# Side-chain replacements in a minibinder against an antitoxin SocA-like Panacea domain protein

The starting design is a helical minibinder of 86 residues that rests its second and third helices against one helix and the adjoining loops of its target, an antitoxin SocA-like Panacea domain-containing protein from Hyphomicrobiales. All structures and outcomes described here are computed predictions, not experimental measurements.

Target sequence: MAITLAQATNHLIEVSNKTVVALTASRVVYFAHMLHMGETEGGLLVSDRFFAMPTGPGTPEMQLQLSKRGQAPLRYPFAAAPFKIGREGDAIAKAWSIMKDMSPERIIHEVQREKTAFARTYERNRVAAMSDRSIMEEFLFLHDDS

Starting binder sequence: NEKQIMKDLKELYSEAKTVFKKMKSGKLKDLKKIKKLIKKFSDAFDKLIKAVKRSGSESDPIEQLKAEIAAIIELIEAEVEEMENQ

Co-folded model of the target and the binder:
């Protein structure tokens, strides 16, 4: 059911029509993961553990791959097994539809602001794992008046 | 073999931190040398990530150290970009 961060990023590259850049992609995939977890009451979109990294939510393995791409739009997929597009692919497409017209600064704000799992985890510039509980709390806060 | 993986990760982290500290203090400014070090660190990190997966050594301390190494490499790369834009 869950997919890797590389698989999720590859689908986002396709959904964005190869316009997304590396750091934006990481944040959009995290946003999809948070929404998916909340909407499925704990289901994982991405199987990798997210960490609060200096640049935002990310994973150690994917940060290596993203750093090799620079700031240009992502033109080519990362090495990953293909997956059948379904619920996980829909979650990624949904997150992109929400964020595609946001400025980079607005996207950073949405995933790193007060009351997010990132903000609660990334204290005093310390890298740490973002817990499923904190991610769920972020979702619930975002949808408090729903 | 988890002990050897942890030792290698700690050595990589220590080397990367030293490079970052020298860059921040101004003691290391040679962009060509720094870019070679970034490639060295990235290649070593990739090897160690694969070793962790093959050995099943995905303990919390190892995962935390992996994240710290990725973060310091990221910080070095950001510092290089800032230096290139001056």
């Amino acid at each position: 059911m869950a997919i890797t961060l590389a698989q999720a990023t590859n689908h986002l590259i396709e959904v964005s029509n190869k316009t997304v850049v590396a750091l934006t992609a990481s944040r959009v995939v995290y946003f999809a993961h948070m929404l998916h977890m909340g909407e499925t009451e704990g289901g994982l979109l991405v199987s990798d553990r997210f960490f609060a990294m200096p640049t935002g939510p990310g994973t150690p393995e994917m940060q290596l791959q993203l750093s090799k791409r620079g700031q240009a739009p992502l033109r080519y997929p990362f090495a990953a097994a293909p997956f059948k597009i379904g619920r996980e692919g829909d979650a990624i497409a949904k997150a992109w539809s929400i964020m595609k017209d946001m400025s980079p600064e607005r996207i950073i704000h949405e995933v790193q602001r007060e009351k997010t799992a990132f903000a609660r985890t990334y204290e005093r510039n310390r890298v740490a794992a973002m817990s499923d509980r904190s991610i769920m709390e972020e979702f619930l806060f975002l949808h408090d008046d729903s | 073999n988890e002990k050897q993986i942890m030792k290698d990760l700690k050595e990589l982290y220590s080397e990367a931190k030293t490079v970052f500290k020298k860059m921040k203090s101004g003691k290391l400014k040679d962009l060509k040398k720094i870019k070679k070090l970034i490639k060295k660190f990235s290649d070593a990190f990739d090897k160690l990530i694969k070793a962790v997966k093959r050995s099943g050594s995905e303990s919390d301390p190892i995962e935390q150290l992996k994240a710290e190494i990725a973060a310091i490499i990221e910080l070095i790369e950001a510092e290089v970009e800032e230096m290139e834009n001056q």

On the binder's second helix, Phe45 and Asp46 lie against target Leu64, while Ile49 and Lys53 meet target Glu61. On the third, Lys66 and Ala70 touch target Pro60, Ala67 touches target Phe51, and Ala71 and Leu75 cover target Pro54. Binder Gln64, Glu74 and Glu81 form hydrogen bonds with the target's Val127 backbone, Thr55 and Gln71, respectively.

Each round alters the template, meaning the best design so far, and is compared with it. Residues belong to the binder unless assigned to the target.

## The surface around target Pro54

Round 1 changes phenylalanine 45 to leucine and alanine 71 to glycine, at the contacts with target Leu64 and Pro54. The variant is predicted to bind better and becomes the template. Leu45 still meets target Leu64, Gly71 only grazes the target loops, and Ala67 and Glu74 gain packing on target Pro60 and Pro54, although Lys53 loses its salt bridge. Smaller side chains may let the helices settle closer, but neither replacement is tested alone.

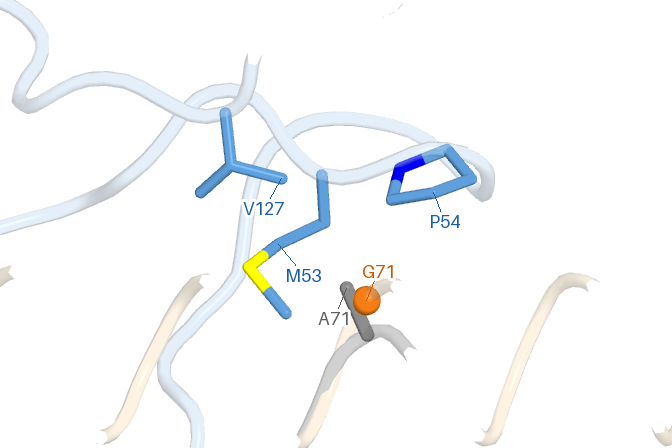
Alanine 71 to glycine beside target Met53, Pro54 and Val127, with the old side chain gray, the new residue orange and the target blue. These views use one predicted model apiece and draw its polar contacts as dashes; some don't hold up in repeat predictions, and the text doesn't count them.

Round 2 takes glutamate 63 to valine and glycine 71 to methionine. Glu63 lies near the like-charged target Glu61, and Gly71 skims target Met53, Pro54 and Val127. Predicted affinity is far lower. No reliable binding arrangement emerges, possibly because methionine cannot fit where glycine sits.

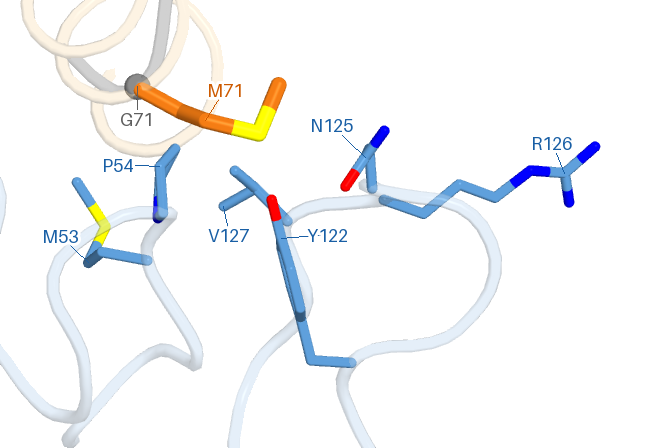
Glycine 71 to methionine, overlaid on the template's pose near target Met53, Pro54 and Val127.

## The target's Val127 backbone and Phe51

Round 3 converts glutamine 64 to isoleucine and glutamate 81 to histidine, the hydrogen-bond partners of target Val127 and Gln71. The design scores below the template. His81 keeps its bond, but Ile64 makes only glancing contact, and Glu74 loses part of its hold on the target loop. Isoleucine's inability to bond through its side chain is a plausible cause.

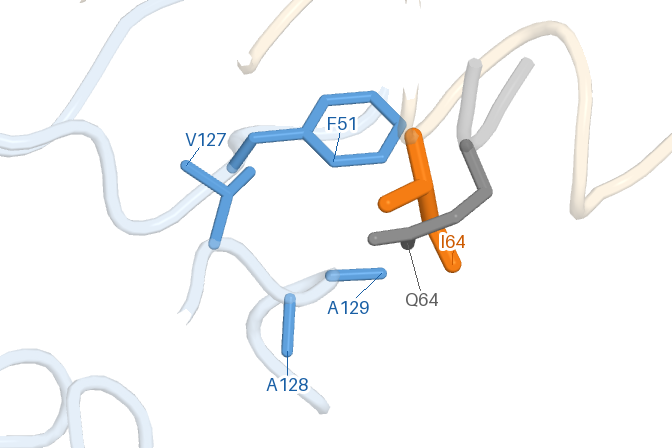
Glutamine 64 to isoleucine near target Phe51 and Val127.

In round 4, serine 42 to threonine, at the fringe of target Leu64, accompanies glutamine 64 to glycine, at the bond to target Val127. The predicted effect is strongly negative. Thr42 remains peripheral, and Gly64 merely brushes target Phe51. Glycine gives up the backbone bond and may also loosen the helix.

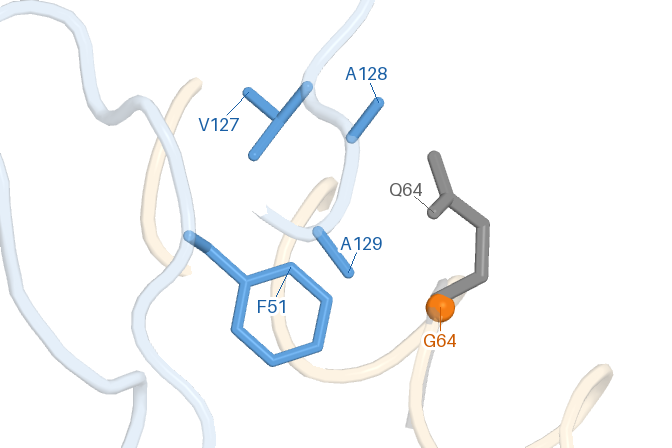
Glycine in place of Gln64, with target Phe51, Val127, Ala128 and Ala129.

Round 5 changes glutamate 63 to isoleucine, near target Glu61, and glutamine 64 to glutamate, opposite target Val127. The pair is predicted to bind much worse. Ile63 reaches target Phe51, but Glu64 finds no lasting partner. Glutamate resembles glutamine in shape yet lacks its amide donor, suggesting that hydrogen-bond donation matters here.

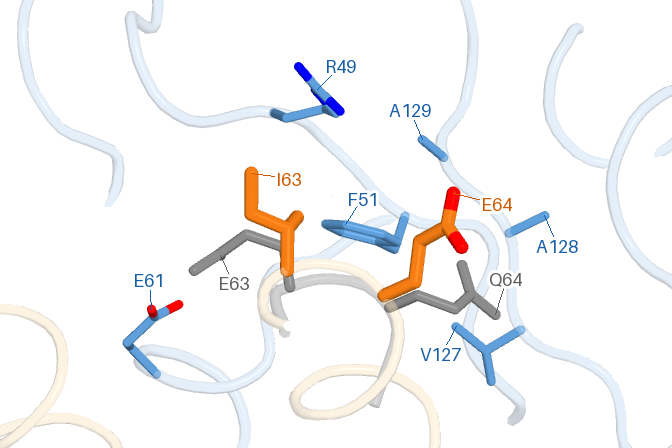
Glutamine 64 to glutamate and glutamate 63 to isoleucine, near target Phe51, Glu61 and Val127.

## The patch around target Pro60

Round 6 combines glutamate 68 to alanine with alanine 70 to valine. Glu68 grazes target Val127, and Ala70 rests on target Pro60. The result scores far below the template. Val70 adds contact with target Met53 as Glu74 loses it. Valine branches at its beta carbon, close to the backbone, which may suit this helical site poorly.

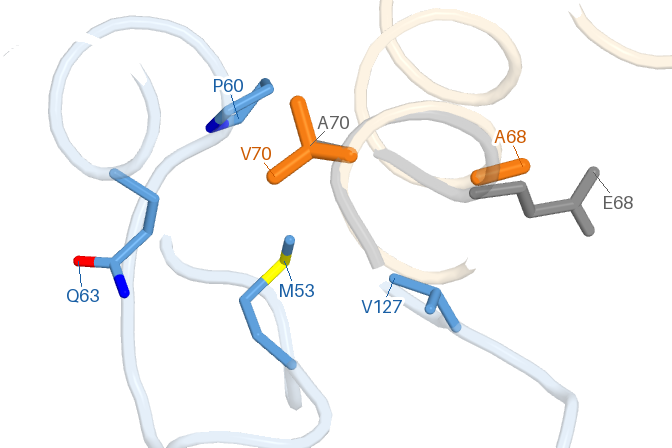
Alanine 70 to valine and glutamate 68 to alanine, with target Met53, Pro60 and Val127.

Round 7 takes glutamine 64 to tryptophan and alanine 70 to methionine, at the contacts with target Val127 and Pro60. Predicted affinity is lower. Trp64 spreads over target Phe51, Ala128 and Ala129, while Met70 reaches target Met53, Pro60, Gln63 and Leu64. The extra packing apparently fails to repay the lost backbone bond.

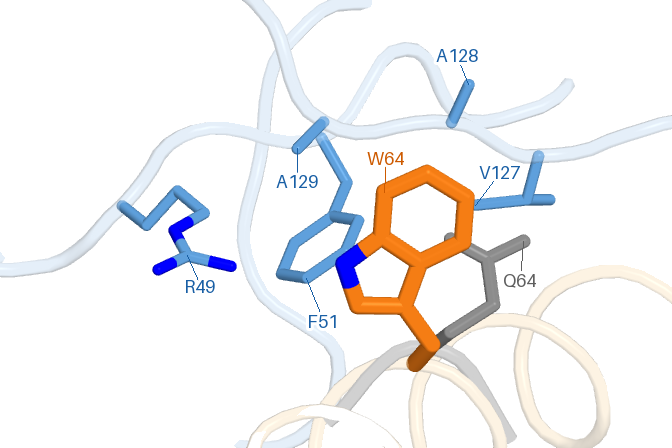
Glutamine 64 to tryptophan beside target Phe51, Ala128 and Ala129.

Round 8 changes alanine 67 to valine and alanine 70 to isoleucine. Both alanines touch target Pro60, and Ala67 also meets target Phe51. The variant is predicted to bind far worse. Although Ile70 reaches the same residues as methionine, the binder shifts, separating Ile49 from target Glu61 and Asp60 from target Arg49. The two branched side chains may wedge the helix out of place.

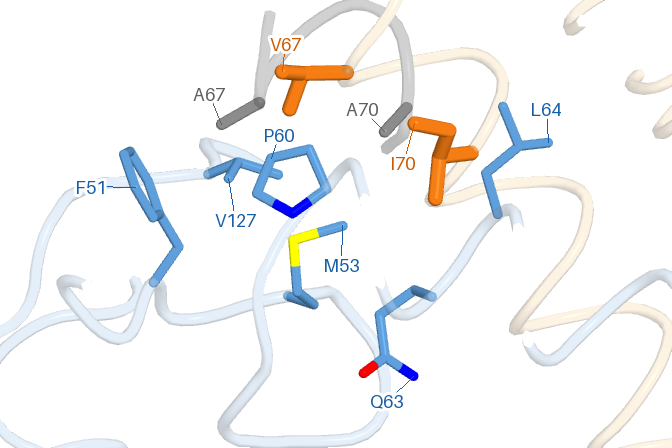
Alanine 67 to valine and alanine 70 to isoleucine, with target Phe51, Met53, Pro60 and Leu64.

Round 9 pairs glutamate 63 to tyrosine, near target Glu61, with glutamate 77 to leucine, at a faint contact with target Ser67. The predicted effect is large and negative. Tyr63 lies on target Phe51 and Pro60, and Leu77 on target Ser67. However, Asp60 loses its salt bridge and Glu74 some packing, so the new contacts may displace more useful ones.

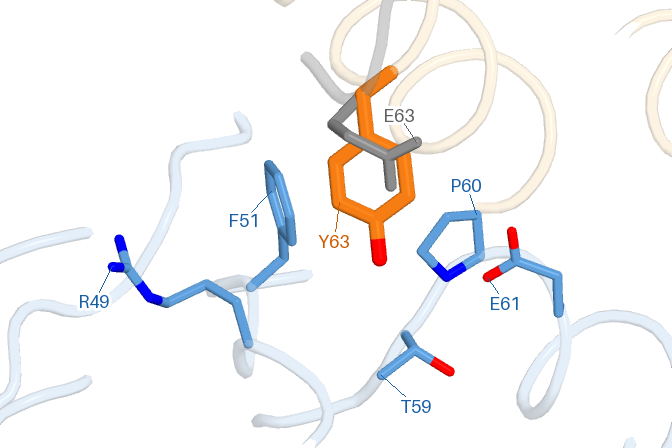
Glutamate 63 to tyrosine among target Arg49, Phe51, Pro60 and Glu61.

In round 10, leucine 45 to isoleucine alters the contact with target Leu64, and alanine 67 to leucine that with target Phe51 and Pro60. The design scores far below the template. Its placement on the target is uncertain, consistent with too little room at position 67, though Ile45 may contribute.

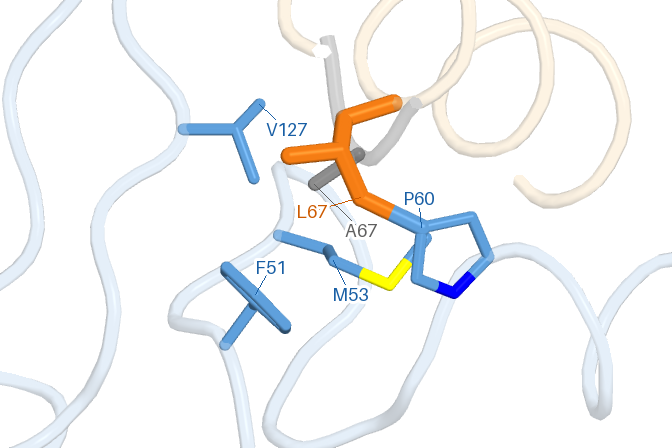
Alanine 67 to leucine with target Phe51, Met53 and Pro60.

Round 11 changes aspartate 60 to asparagine and glutamate 63 to glycine. Asp60 forms a salt bridge with target Arg49, and Glu63 neighbors target Glu61. Predicted affinity is about the same, and the template stays. Both new residues make only faint contact, and Glu58 now approaches target Glu61. The bridge may be dispensable, or its loss offset by removing Glu63.

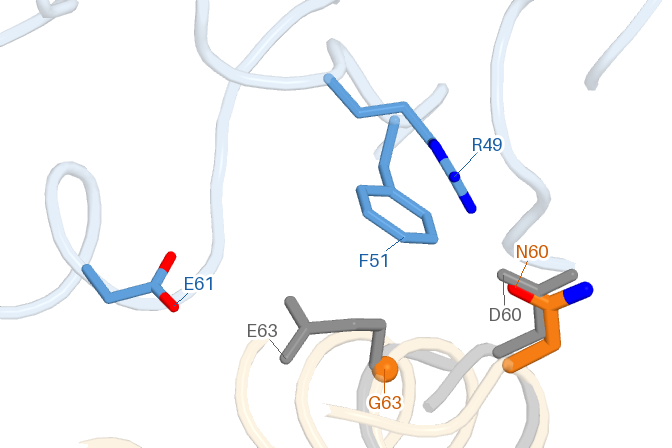
Glutamate 63 to glycine and aspartate 60 to asparagine, near target Arg49, Phe51 and Glu61.

Round 12 converts glutamine 64 to leucine, at the bond to target Val127, and alanine 67 to histidine, against target Phe51 and Pro60. The pair is predicted to bind much worse. No dependable pose is found, perhaps because a hydrogen-bond donor disappears just as a ring enters a tight space.

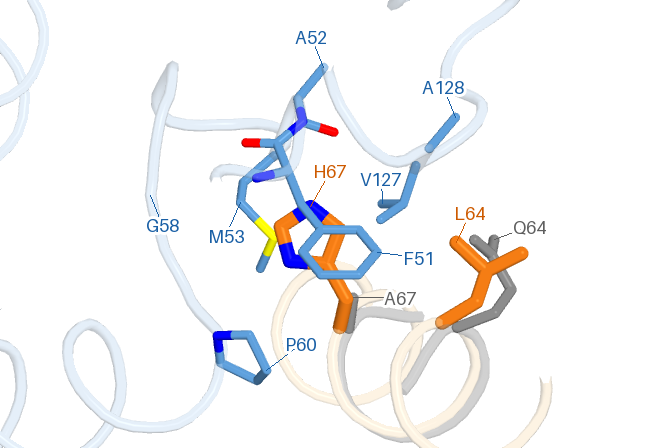
Alanine 67 to histidine and glutamine 64 to leucine, overlaid on the template's pose near target Phe51, Pro60 and Val127.

## The target's Thr55 loop and the interface rim

Round 13 takes glutamate 63 to leucine, near target Glu61, and glutamate 74 to threonine. Glu74 lies along target Met53, Pro54 and Thr55, bonding to the target's Thr55 backbone and side chain and to its Gln63. Predicted affinity is far lower. Leu63 only skims target Phe51, and Thr74 touches target Thr55 without those bonds, probably because it is too short.

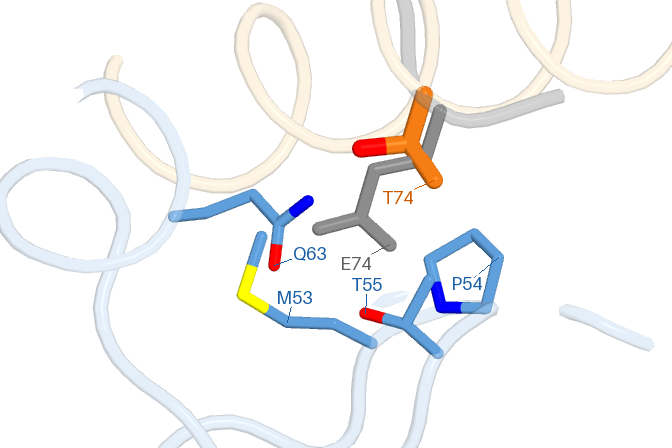
Glutamate 74 to threonine beside target Met53, Pro54, Thr55 and Gln63.

Round 14 changes glutamate 68 to aspartate and glutamate 77 to asparagine, at marginal contacts with target Val127 and Ser67. The predicted effect is roughly neutral, and neither is kept. Asp68 bonds to the target's Val127 backbone, Asn77 has no stable partner, and Asp46 gains contacts. Losses at Asp60 and Ala67 may cancel these gains.

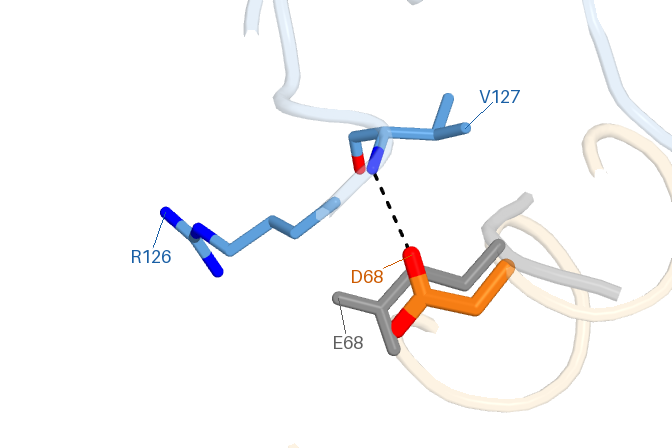
Glutamate 68 to aspartate with target Arg126 and Val127.

Round 15 combines aspartate 46 to serine with leucine 75 to valine. In the template, Asp46 brushes target Leu64, Gln65 and Lys68, and Leu75 covers target Pro54. The variant scores about level with the template, which is retained. Ser46 stays marginal and Val75 still covers the proline, so a smaller aliphatic group seems sufficient.

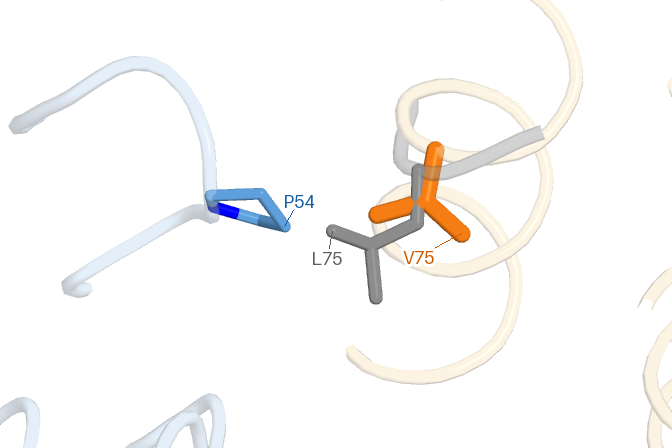
Leucine 75 to valine beside target Pro54.

Round 16 takes leucine 75 to phenylalanine, on target Pro54, and glutamate 81 to isoleucine, at the bond to target Gln71. It scores far below the template. Phe75 touches target Pro54 and Asn125, while Ile81 loses steady contact. The ring's bulk or the missing polar group could be responsible; the contacts do not settle which.

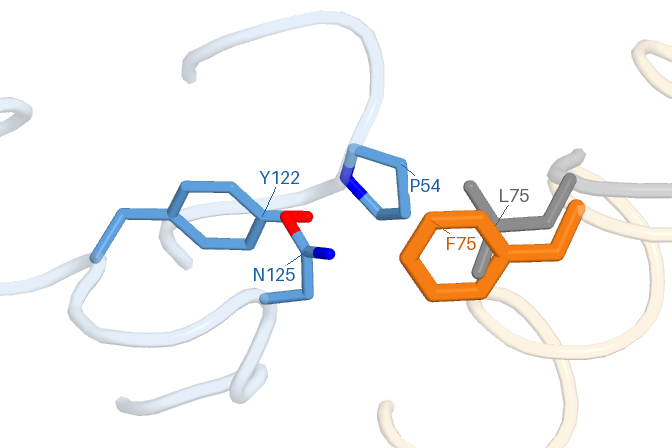
Leucine 75 to phenylalanine near target Pro54, Tyr122 and Asn125.

Round 17 returns leucine 45 to phenylalanine, against target Leu64, and changes glutamate 74 to aspartate, along the target's Thr55 loop. The predicted effect is strongly negative. Phe45 still meets target Leu64. Asp74 bonds to target Thr55 and Gln63 but loses the backbone bond and the packing on target Met53 and Pro54. Charge without reach seems insufficient, although Phe45 may share the cost.

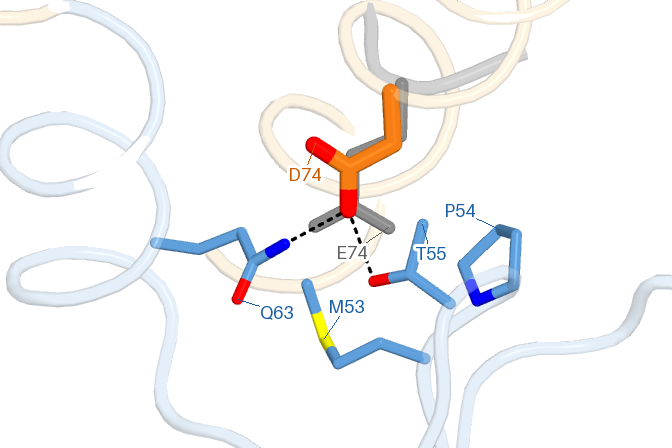
Glutamate 74 to aspartate with target Met53, Pro54, Thr55 and Gln63.

Round 18 changes lysine 40 to glutamine and glutamate 81 to lysine. Lys40 has no regular partner, and Glu81 bonds to target Gln71. Predicted affinity is essentially unchanged, and the template stands. Gln40 remains unengaged, and Lys81 only grazes target Gln71, suggesting that this bond contributes little.

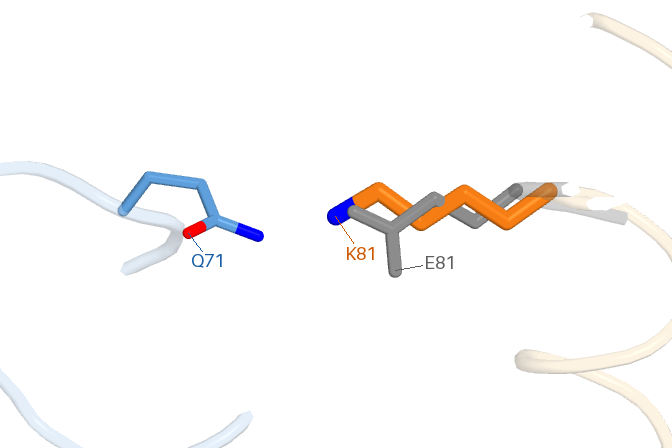
Glutamate 81 to lysine beside target Gln71.

## The target helix around Leu64

Round 19 pairs serine 42 to lysine, at the edge of target Leu64, with alanine 70 to methionine, on target Pro60. Predicted affinity is higher, and both replacements enter the template. Lys42 lies along target Leu64 and bonds to target Ser67, Met70 spans target Met53, Pro60, Gln63 and Leu64, and Asp46 forms a salt bridge with target Lys68. Flexible, unbranched chains probably fill this space while Gln64, absent in round 7, keeps its bond. Their separate contributions remain unresolved.

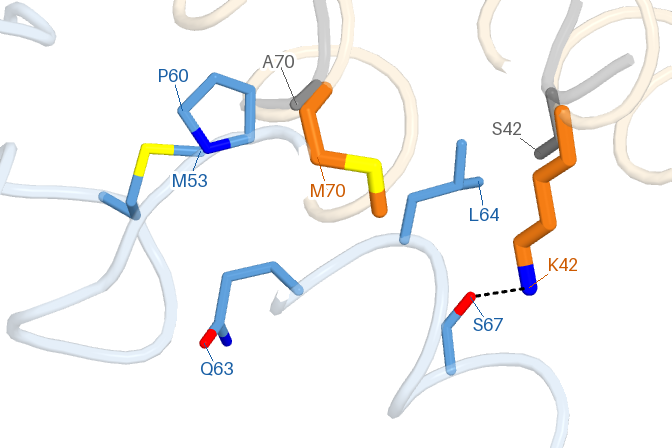
Alanine 70 to methionine and serine 42 to lysine, with target Met53, Pro60, Leu64 and Ser67.

## The interface as a whole

The best design comes from round 19 and carries Lys42, Leu45, Met70 and Gly71. It is predicted to bind far better than the starting design, with a confidently modelled interface.

Final binder sequence: NEKQIMKDLKELYSEAKTVFKKMKSGKLKDLKKIKKLIKKFKDALDKLIKAVKRSGSESDPIEQLKAEIMGIIELIEAEVEEMENQ

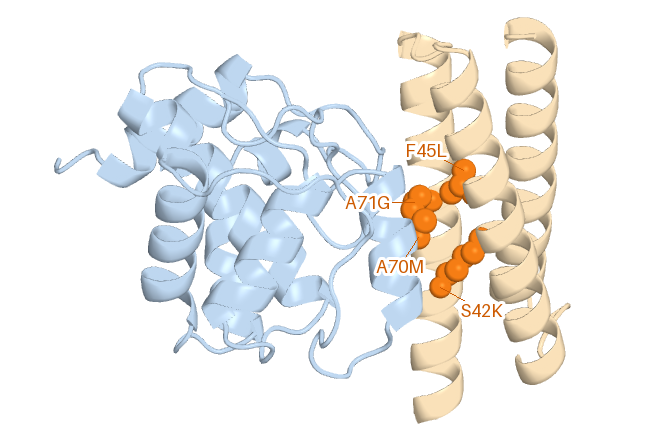
The whole final complex, with the target pale blue, the binder pale orange and side chains that differ from the start as orange spheres.

The predictions favor two polar anchors on the binder's third helix: glutamine at 64 for the target's Val127 backbone, and glutamate at 74 for its Thr55 loop. Between them, they favor alanine at 67 and glycine at 71, where the target comes close, and flexible methionine at 70. Leucine or valine at 75 covers target Pro54. On the second helix, Leu45 and Lys42 suit the surface around target Leu64, while positions 40, 46 and 60 appear more permissive, as does 81 when it stays polar.

Because replacements come in pairs, the cautions are inferences. The predictions disfavor replacing either anchor, even conservatively, adding bulk at 67 or 71, beta-branching at 70 and an aromatic ring at 75. Every variant with a hydrophobic residue at 63 also fares poorly. Added packing is favored only where the anchors and the close fit between them survive.